Researcher: A phenylalanine in a loop near the target's C-terminus stands out at this site, with several binder side chains gathered around it. The target is a bacterial Phage-Barnase-EndoU-ColicinE5/D-RelE like nuclease 3 domain-containing protein, and the binder is a 69-residue minibinder.

Target: MLKQPYHDFDAFLKACKVRARSRVVVLRKAQDDARNDFGLKTSGEILRFIANGGLEQLEFINSKLWENNPDPSRPVIVDGYEFVSRMKRGYVALMFNKVTGYWTIKSFHISDNANLPFVDAFKKAGFISGGDNE

Starting binder: PSEEEVLEGMLRFLQEQLADTEALYRNARRRGKSKKRQRNLKSDLKIIRLLIRKVRARLRRERRRRRRQ

Folding the sequences together gives this model.
Amino acid sequence: MLKQPYHDFDAFLKACKVRARSRVVVLRKAQDDARNDFGLKTSGEILRFIANGGLEQLEFINSKLWENNPDPSRPVIVDGYEFVSRMKRGYVALMFNKVTGYWTIKSFHISDNANLPFVDAFKKAGFISGGDNE
Amino acid sequence: PSEEEVLEGMLRFLQEQLADTEALYRNARRRGKSKKRQRNLKSDLKIIRLLIRKVRARLRRERRRRRRQ
Repeated sequence: MLKQPYHDFDAFLKACKVRARSRVVVLRKAQDDARNDFGLKTSGEILRFIANGGLEQLEFINSKLWENNPDPSRPVIVDGYEFVSRMKRGYVALMFNKVTGYWTIKSFHISDNANLPFVDAFKKAGFISGGDNE
Repeated sequence: PSEEEVLEGMLRFLQEQLADTEALYRNARRRGKSKKRQRNLKSDLKIIRLLIRKVRARLRRERRRRRRQ
């Protein structure tokens, strides 16, 4: 089964490019994690990073209901993506609120999964075998 | 580039990845990030250290080979 995002990612990218009256909010936790994991110190730096193609090898993972939604009568769907940046695998979660018209970056951190994207290259070069226990 | 030069580049790359991953692991522990993330970063460190050992070993063999020529 082919999974697809609930929200229009291209619309999200366009929103990230608009600087003067941004319609993209970065939640505090996402801003703190982005600073610690990727060195992106401000919301502006995060939006510029995304707008300039920083989310390389983007892969949609899933959609979930927003669990900490302050208004449960208006459910909001969160789309989760993995990406690669400077040989680190990252995770970004985003949502669009149709009532407010705002995008929210809920999460922005290194992936919780084991992910050294360069290991396959070293395996192919013969430094570790595909079936070895090392 | 020579085989030695390629191996030296691989080693520098891995050493950079080690430093970066060590910093991420220290930060994840200090800030109490999820246990899954901490375990995966620890596993990543083990893999990087293994690769460094393998590249160093091959580099030593290549340097010995070149000296005989």

Modeller: That is target F127, which forms a hydrophobic patch with F118, F122 and I128. The binder's two helices lie across it and extend to a polar region around target D33, D37 and D112. Every structure and binding effect here comes from computation, not measurement.

Researcher: The first variant is N27S, I47L and K54R. In the starting design, N27 rests on target N36, I47 on target L116 and K54 on target F127. How does it fare?

Modeller: It outperforms the start in silico and becomes the parent, the design to beat. R54 keeps the packing and adds a hydrogen bond to F127's backbone, while binder R58 loses its bond to target G126. L47 moves to target V119, and S27 only grazes N36. Binder R31 gains salt bridges with target D33 and D37. These new polar contacts may help, though no change is isolated.

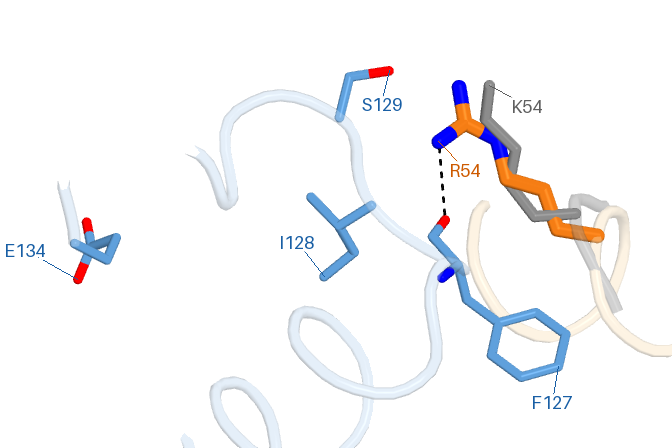
K54R beside target F127, I128 and S129, with the old side chain gray, the new one orange and target residues blue, as in all close-ups. Dashes in these pictures mark polar contacts in a single prediction; the text follows the consensus of the predictions, so the two can differ.

Researcher: What about N40S, L41V and R58M? N40 hydrogen-bonds to the backbone of target D112, L41 has no consistent partner, and R58 lies against target F127.

Modeller: This is predicted to destabilize the complex greatly, so the parent stays. No reliable binding arrangement emerges, leaving no new contacts to read. Valine favors helices less than leucine, which may contribute.

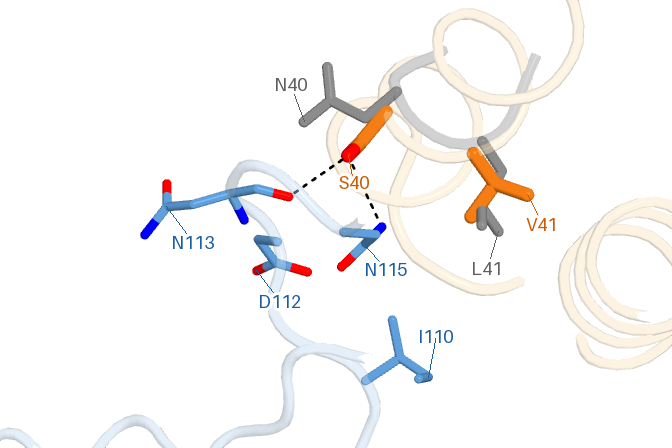
N40S and L41V near target I110, D112 and N113.

Researcher: Take L41V with L14I and R54A. L14 touches target F122, and R54 holds target F127 through packing and a backbone bond.

Modeller: That underperforms badly in silico, and its placement is uncertain. Alanine cannot supply arginine's reach or side-chain hydrogen bond. However, both variants containing L41V fare poorly, so R54A cannot take the blame alone.

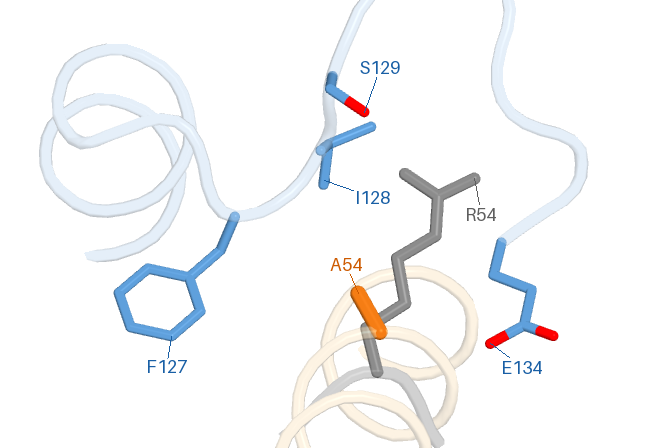
R54A beside target F127, I128 and S129.

Researcher: And D20Y, L47M and I48R? D20 forms a salt bridge with target K88, L47 meets target V119, and I48 sits on target L116 and F118.

Modeller: The set is predicted to diminish binding sharply, with no dependable docking. It removes a charge pair and puts a charge where hydrophobic groups meet, and either could be costly.

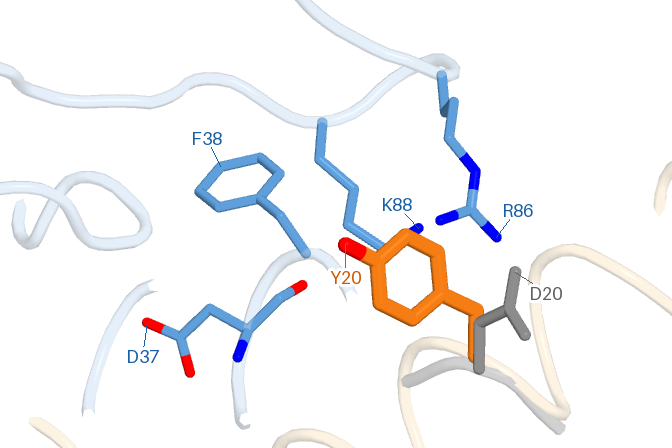
D20Y near target R86 and K88, with the variant laid onto the earlier design's pose.

Researcher: Next come D20E, S34K and N40G. D20 pairs with target K88, S34 in the binder's loop brushes target D112, and N40 bonds to D112's backbone.

Modeller: This variant is predicted to stabilize the complex, and all three changes carry forward. K34 forms a salt bridge with D112, and binder D44 picks up target A114. E20 only skims target R86 and K88, while G40 gives up the hydrogen bond, which appears dispensable here. Extra positive charge beside D112 is a plausible benefit.

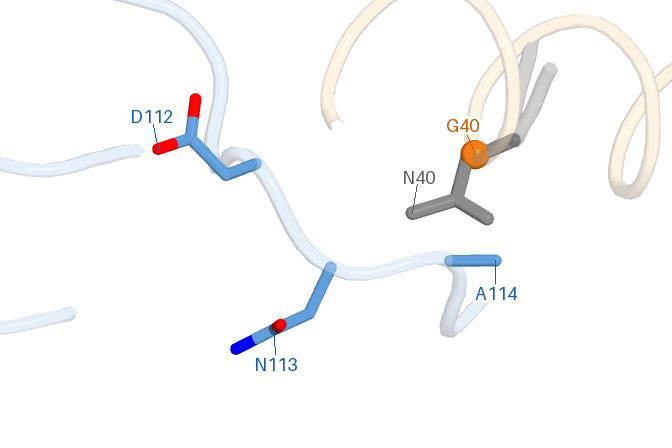
N40G beside target D112, N113 and A114.

Researcher: How about F13M, Q17G and L51M? F13 contacts target M87, F118 and F122, Q17 contacts F118, and L51 contacts target F122, F127 and I128.

Modeller: It falls far short of the parent in silico. M13 and G17 both lose F118, as does binder I48. M51 reaches F118 but lets go of F127. Thinner coverage of F118 may explain it, and glycine can also loosen a helix.

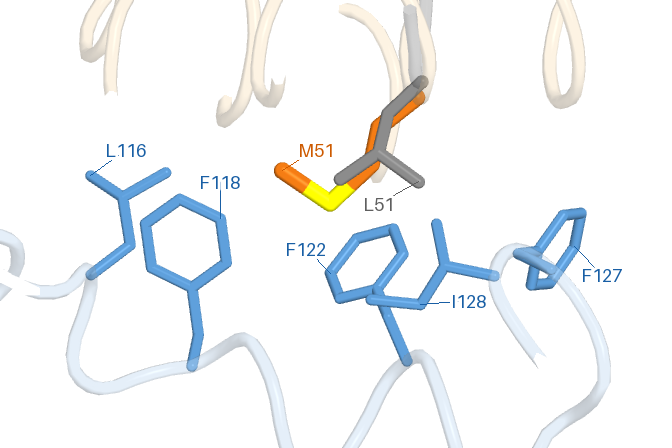
L51M among target F118, F122, F127 and I128.

Researcher: Suppose F13M comes with L14Q and K36R. F13 and L14 share target F122, while binder K36 leans on target D112 and hydrogen-bonds to target N113.

Modeller: That is predicted to destabilize the complex severely, and the binder finds no clear position. Losing a ring and adding a polar amide probably leaves a poor match for the target's phenylalanines.

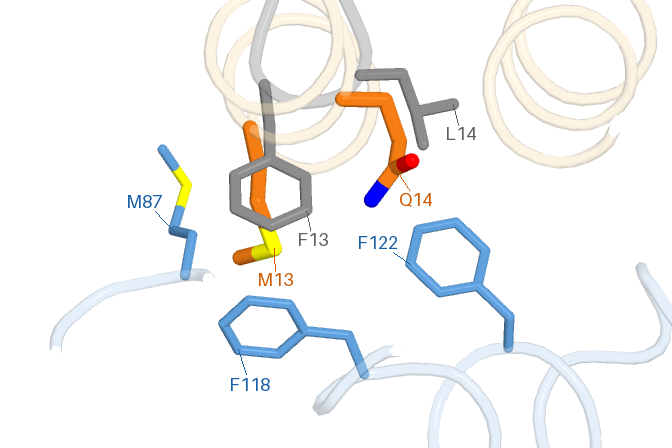
F13M and L14Q facing target M87, F118 and F122.

Researcher: What happens with K33H, R37L and V55I? Binder K33 pairs with target D33, and V55 touches target F127. R37 lies along target H109, I110 and D112, forming a salt bridge with D112.

Modeller: The variant underperforms by a wide margin in silico. H33 hardly reaches D33, and L37 keeps only I110. I55 adds target F122, and binder Q17 and T21 bond to target K88, but those gains probably cannot replace the lost salt bridges.

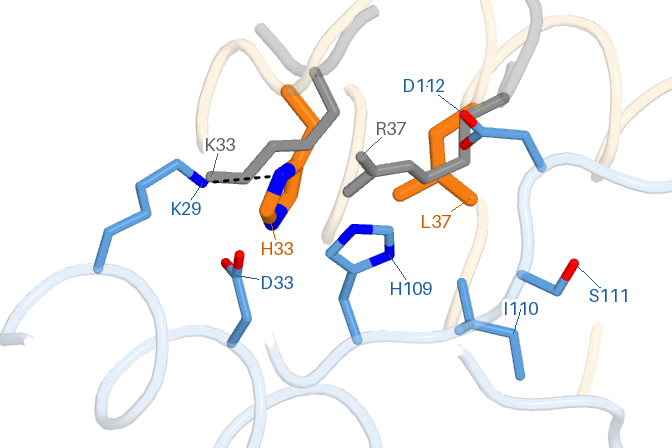
R37L and K33H near target D33, H109, I110 and D112.

Researcher: Consider S43K, L50K and L51I. S43 grazes target A114, L50 has no lasting contact, and L51 sits against target F122, F127 and I128.

Modeller: It is predicted to diminish binding, so the parent stands. K43 packs against A114 and bonds to the backbone of target N133, K50 pairs with target D132, and I51 keeps F122 and I128 but loses F127. With gains alongside that loss, the contacts don't clearly explain the result.

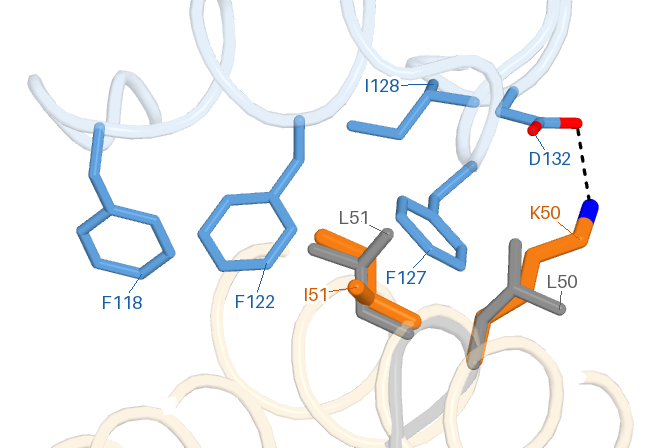
L51I and L50K near target F122, F127, I128 and D132.

Researcher: And M10F, L24V and R37H? M10 touches target F122 and F127, L24 spans target D37, K88 and I110, and binder R37 pairs with target D112.

Modeller: This is predicted to diminish binding substantially. F10 keeps the same partners, but the shorter V24 retains only target D37. H37 touches I110 and hydrogen-bonds to D112 without a salt bridge. Histidine is shorter than arginine and mostly neutral, so it likely anchors this region less well.

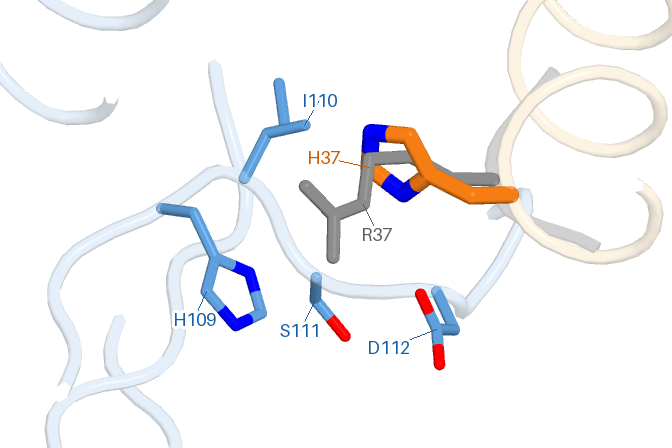
R37H beside target H109, I110 and D112.

Researcher: Now Q17N, L24M and R31E. Q17 rests on target F118, and L24 on target D37, K88 and I110. R31 touches target N36 and pairs with target D33 and D37.

Modeller: It underperforms heavily in silico, with no trustworthy placement. Reversing a charge that faces aspartates should turn attraction into repulsion, making R31E the main suspect, though the other changes may contribute.

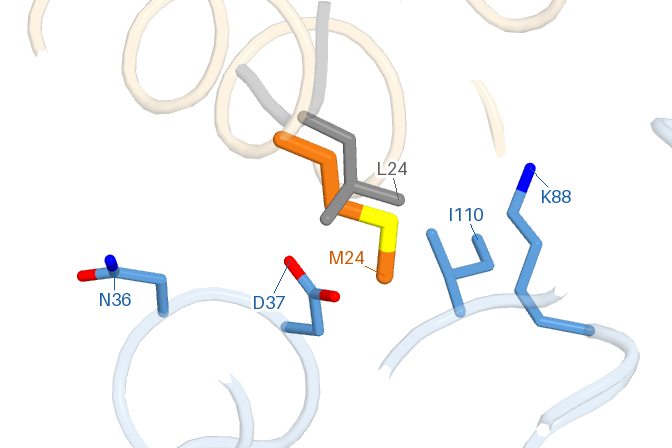
L24M near target N36, D37, K88 and I110.

Researcher: What of L7Y, F13W and V55G? L7 and V55 both touch target F127, and F13 meets target M87, F118 and F122.

Modeller: They are predicted to destabilize the complex markedly. Y7 and W13 keep their partners, but G55 scarcely reaches F127, and binder D44 loses target A114. Glycine probably leaves a gap and weakens the helix; the larger rings could also fit less well.

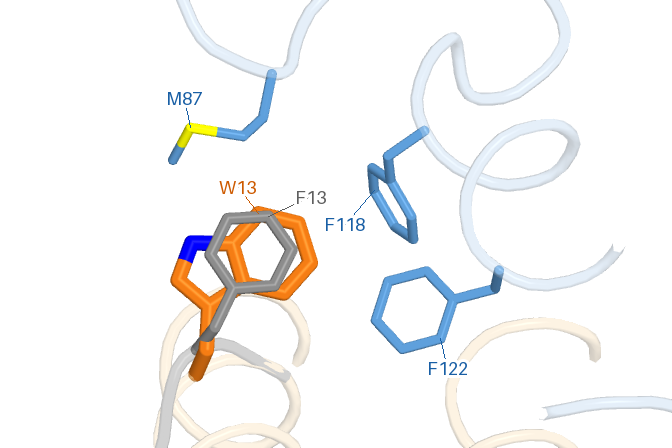
F13W against target M87, F118 and F122.

Researcher: Then R31K, K34E and R37Q? R31 forms salt bridges with target D33 and D37, while binder K34 and R37 each form one with target D112.

Modeller: This is predicted to diminish binding drastically, and no convincing complex forms. R31K preserves its charge, but D112 loses those positive partners and gains an acidic neighbor, a likely electrostatic penalty.

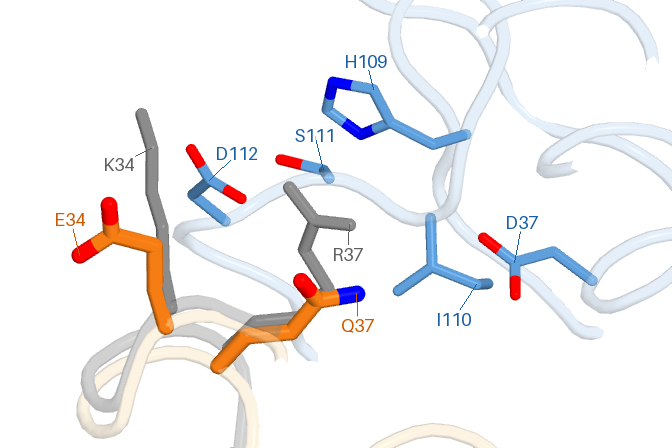
R37Q and K34E near target H109, I110 and D112.

Researcher: How do E20L, R37Y and V55K compare? E20 lightly touches target R86 and K88, R37 pairs with target D112, and V55 sits on target F127.

Modeller: The variant underperforms in silico, and the binder adopts a different pose. Y37 packs against D112 and bonds to its backbone, L20 skims target K88, I110 and A114, and K55 has no stable partner. Losing both a charged and a hydrophobic anchor may drive the shift.

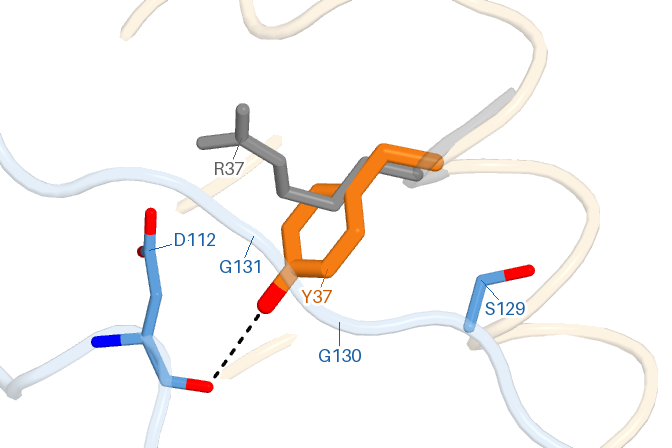
R37Y near target D112, S129, G130 and G131, with the old binder laid onto the new pose.

Researcher: Take F13M and K36R with R37N. F13 lies on target M87, F118 and F122, binder K36 contacts target D112 and N113, and R37 pairs with D112.

Modeller: That is predicted to destabilize the complex strongly, leaving the pose unresolved. Arginine at binder position 36 does not rescue it, and both the aromatic and acidic regions probably lose a well-matched partner.

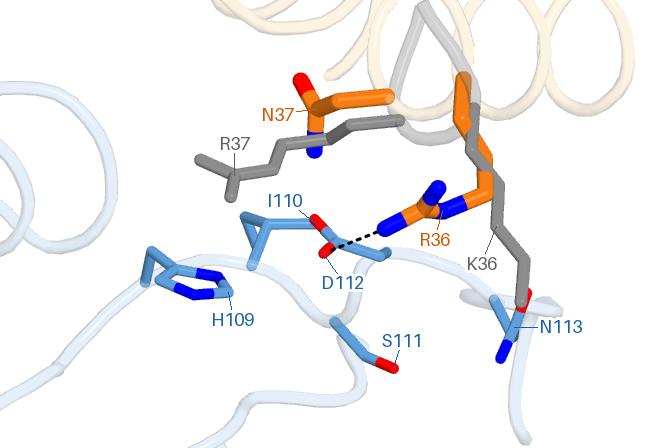
R37N and K36R near target H109, I110, D112 and N113.

Researcher: What about F13Y, D44V and V55A? F13 faces target M87, F118 and F122, D44 touches target A114 and L116, and V55 touches target F127.

Modeller: It underperforms severely in silico, without a credible pose. Tyrosine may bury a hydroxyl among hydrophobic groups, and alanine offers F127 less surface, but these effects cannot be separated from D44V.

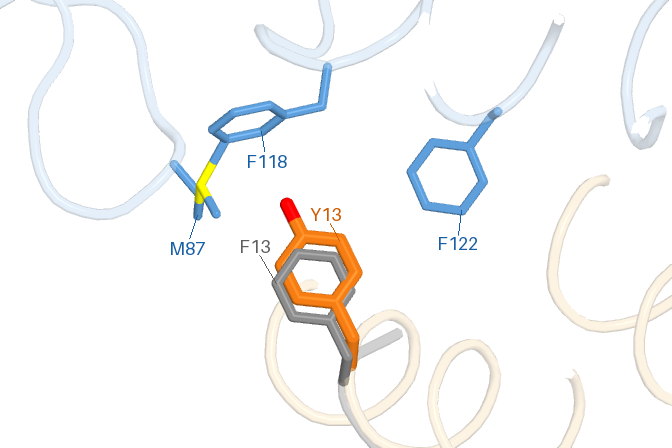
F13Y beside target M87, F118 and F122.

Researcher: And A23R, D44N and L51I? A23 has no regular partner, D44 rests on target A114 and L116, and L51 on target F122, F127 and I128.

Modeller: This combination is predicted to boost binding and becomes the parent. R23 hydrogen-bonds to the backbone of target N36, despite lying near positive target K88. N44 bonds to A114's backbone and keeps L116, and binder E20 now packs against K88. I51 again loses F127, and binder L47 leaves target V119. The new backbone bonds are a plausible gain: asparagine can donate a hydrogen bond where charged aspartate cannot. Since L51I also appears in a poorer variant, its own effect is unclear.

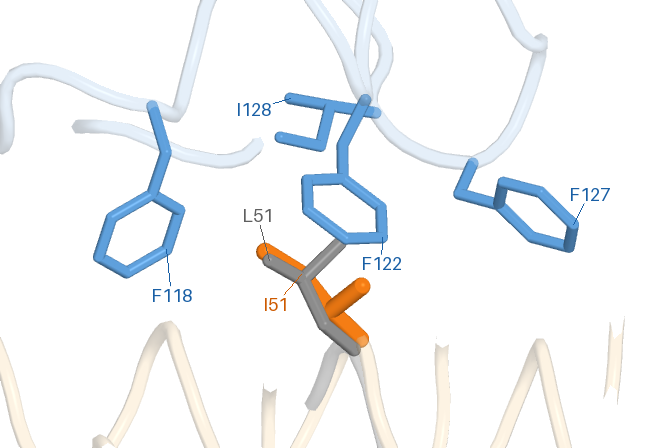
L51I among target F118, F122, F127 and I128.

Researcher: How about L47N, V55W and R58M? L47 now lies against target D132 and N133, while V55 and R58 touch target F127.

Modeller: They are predicted to diminish binding greatly, so the parent stays. N47 shifts to target V119 and I128, W55 touches target F122 and F127, and M58 keeps F127. Binder M10 loses both rings, and F13 loses F122. The bulky tryptophan may be crowding the first helix away.

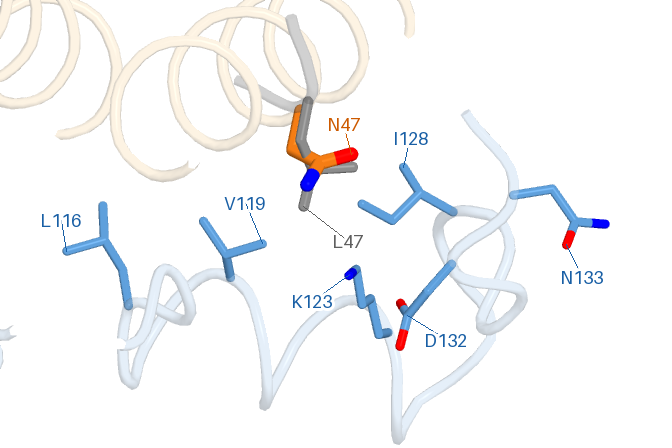
L47N near target V119, I128, D132 and N133.

Researcher: Which design comes out best, and what does this target want?

Modeller: The best carries D20E, A23R, N27S, S34K, N40G, D44N, I47L, L51I and K54R. It far outperforms the start in silico, with a confidently modelled interface.

Final binder: PSEEEVLEGMLRFLQEQLAETERLYRSARRRGKKKKRQRGLKSNLKLIRLIIRRVRARLRRERRRRRRQ

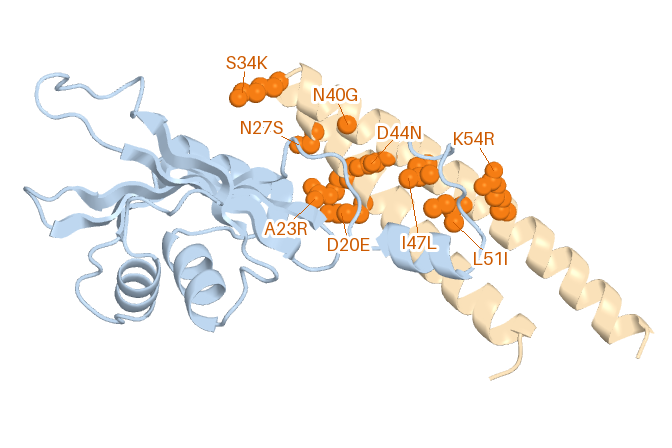
The final complex, with the target pale blue, the binder pale orange and side chains that differ from the start as orange spheres.

Modeller: The predictions favor close hydrophobic coverage of target F118, F122 and F127. On the binder, that means phenylalanine at 13, aliphatic side chains at 14, 48 and 51, methionine at 10 and a compact valine at 55. Arginine at 54 suits F127's ring and backbone and also pairs with target D132.

At the polar end, they favor positive binder residues: R31 and K33 facing target D33, R31 also reaching target D37, and R37 facing target D112. An acid at binder position 20 complements target K88, leucine at 24 covers target I110, and R23 and N44 donate hydrogen bonds to the target's backbone.

They argue against replacing binder F13, R37 or V55, placing acids opposite the target's aspartates, or putting charges, gaps or oversized rings into the hydrophobic patch. Because the changes come in groups, these are patterns across variants, and no single position's effect is established.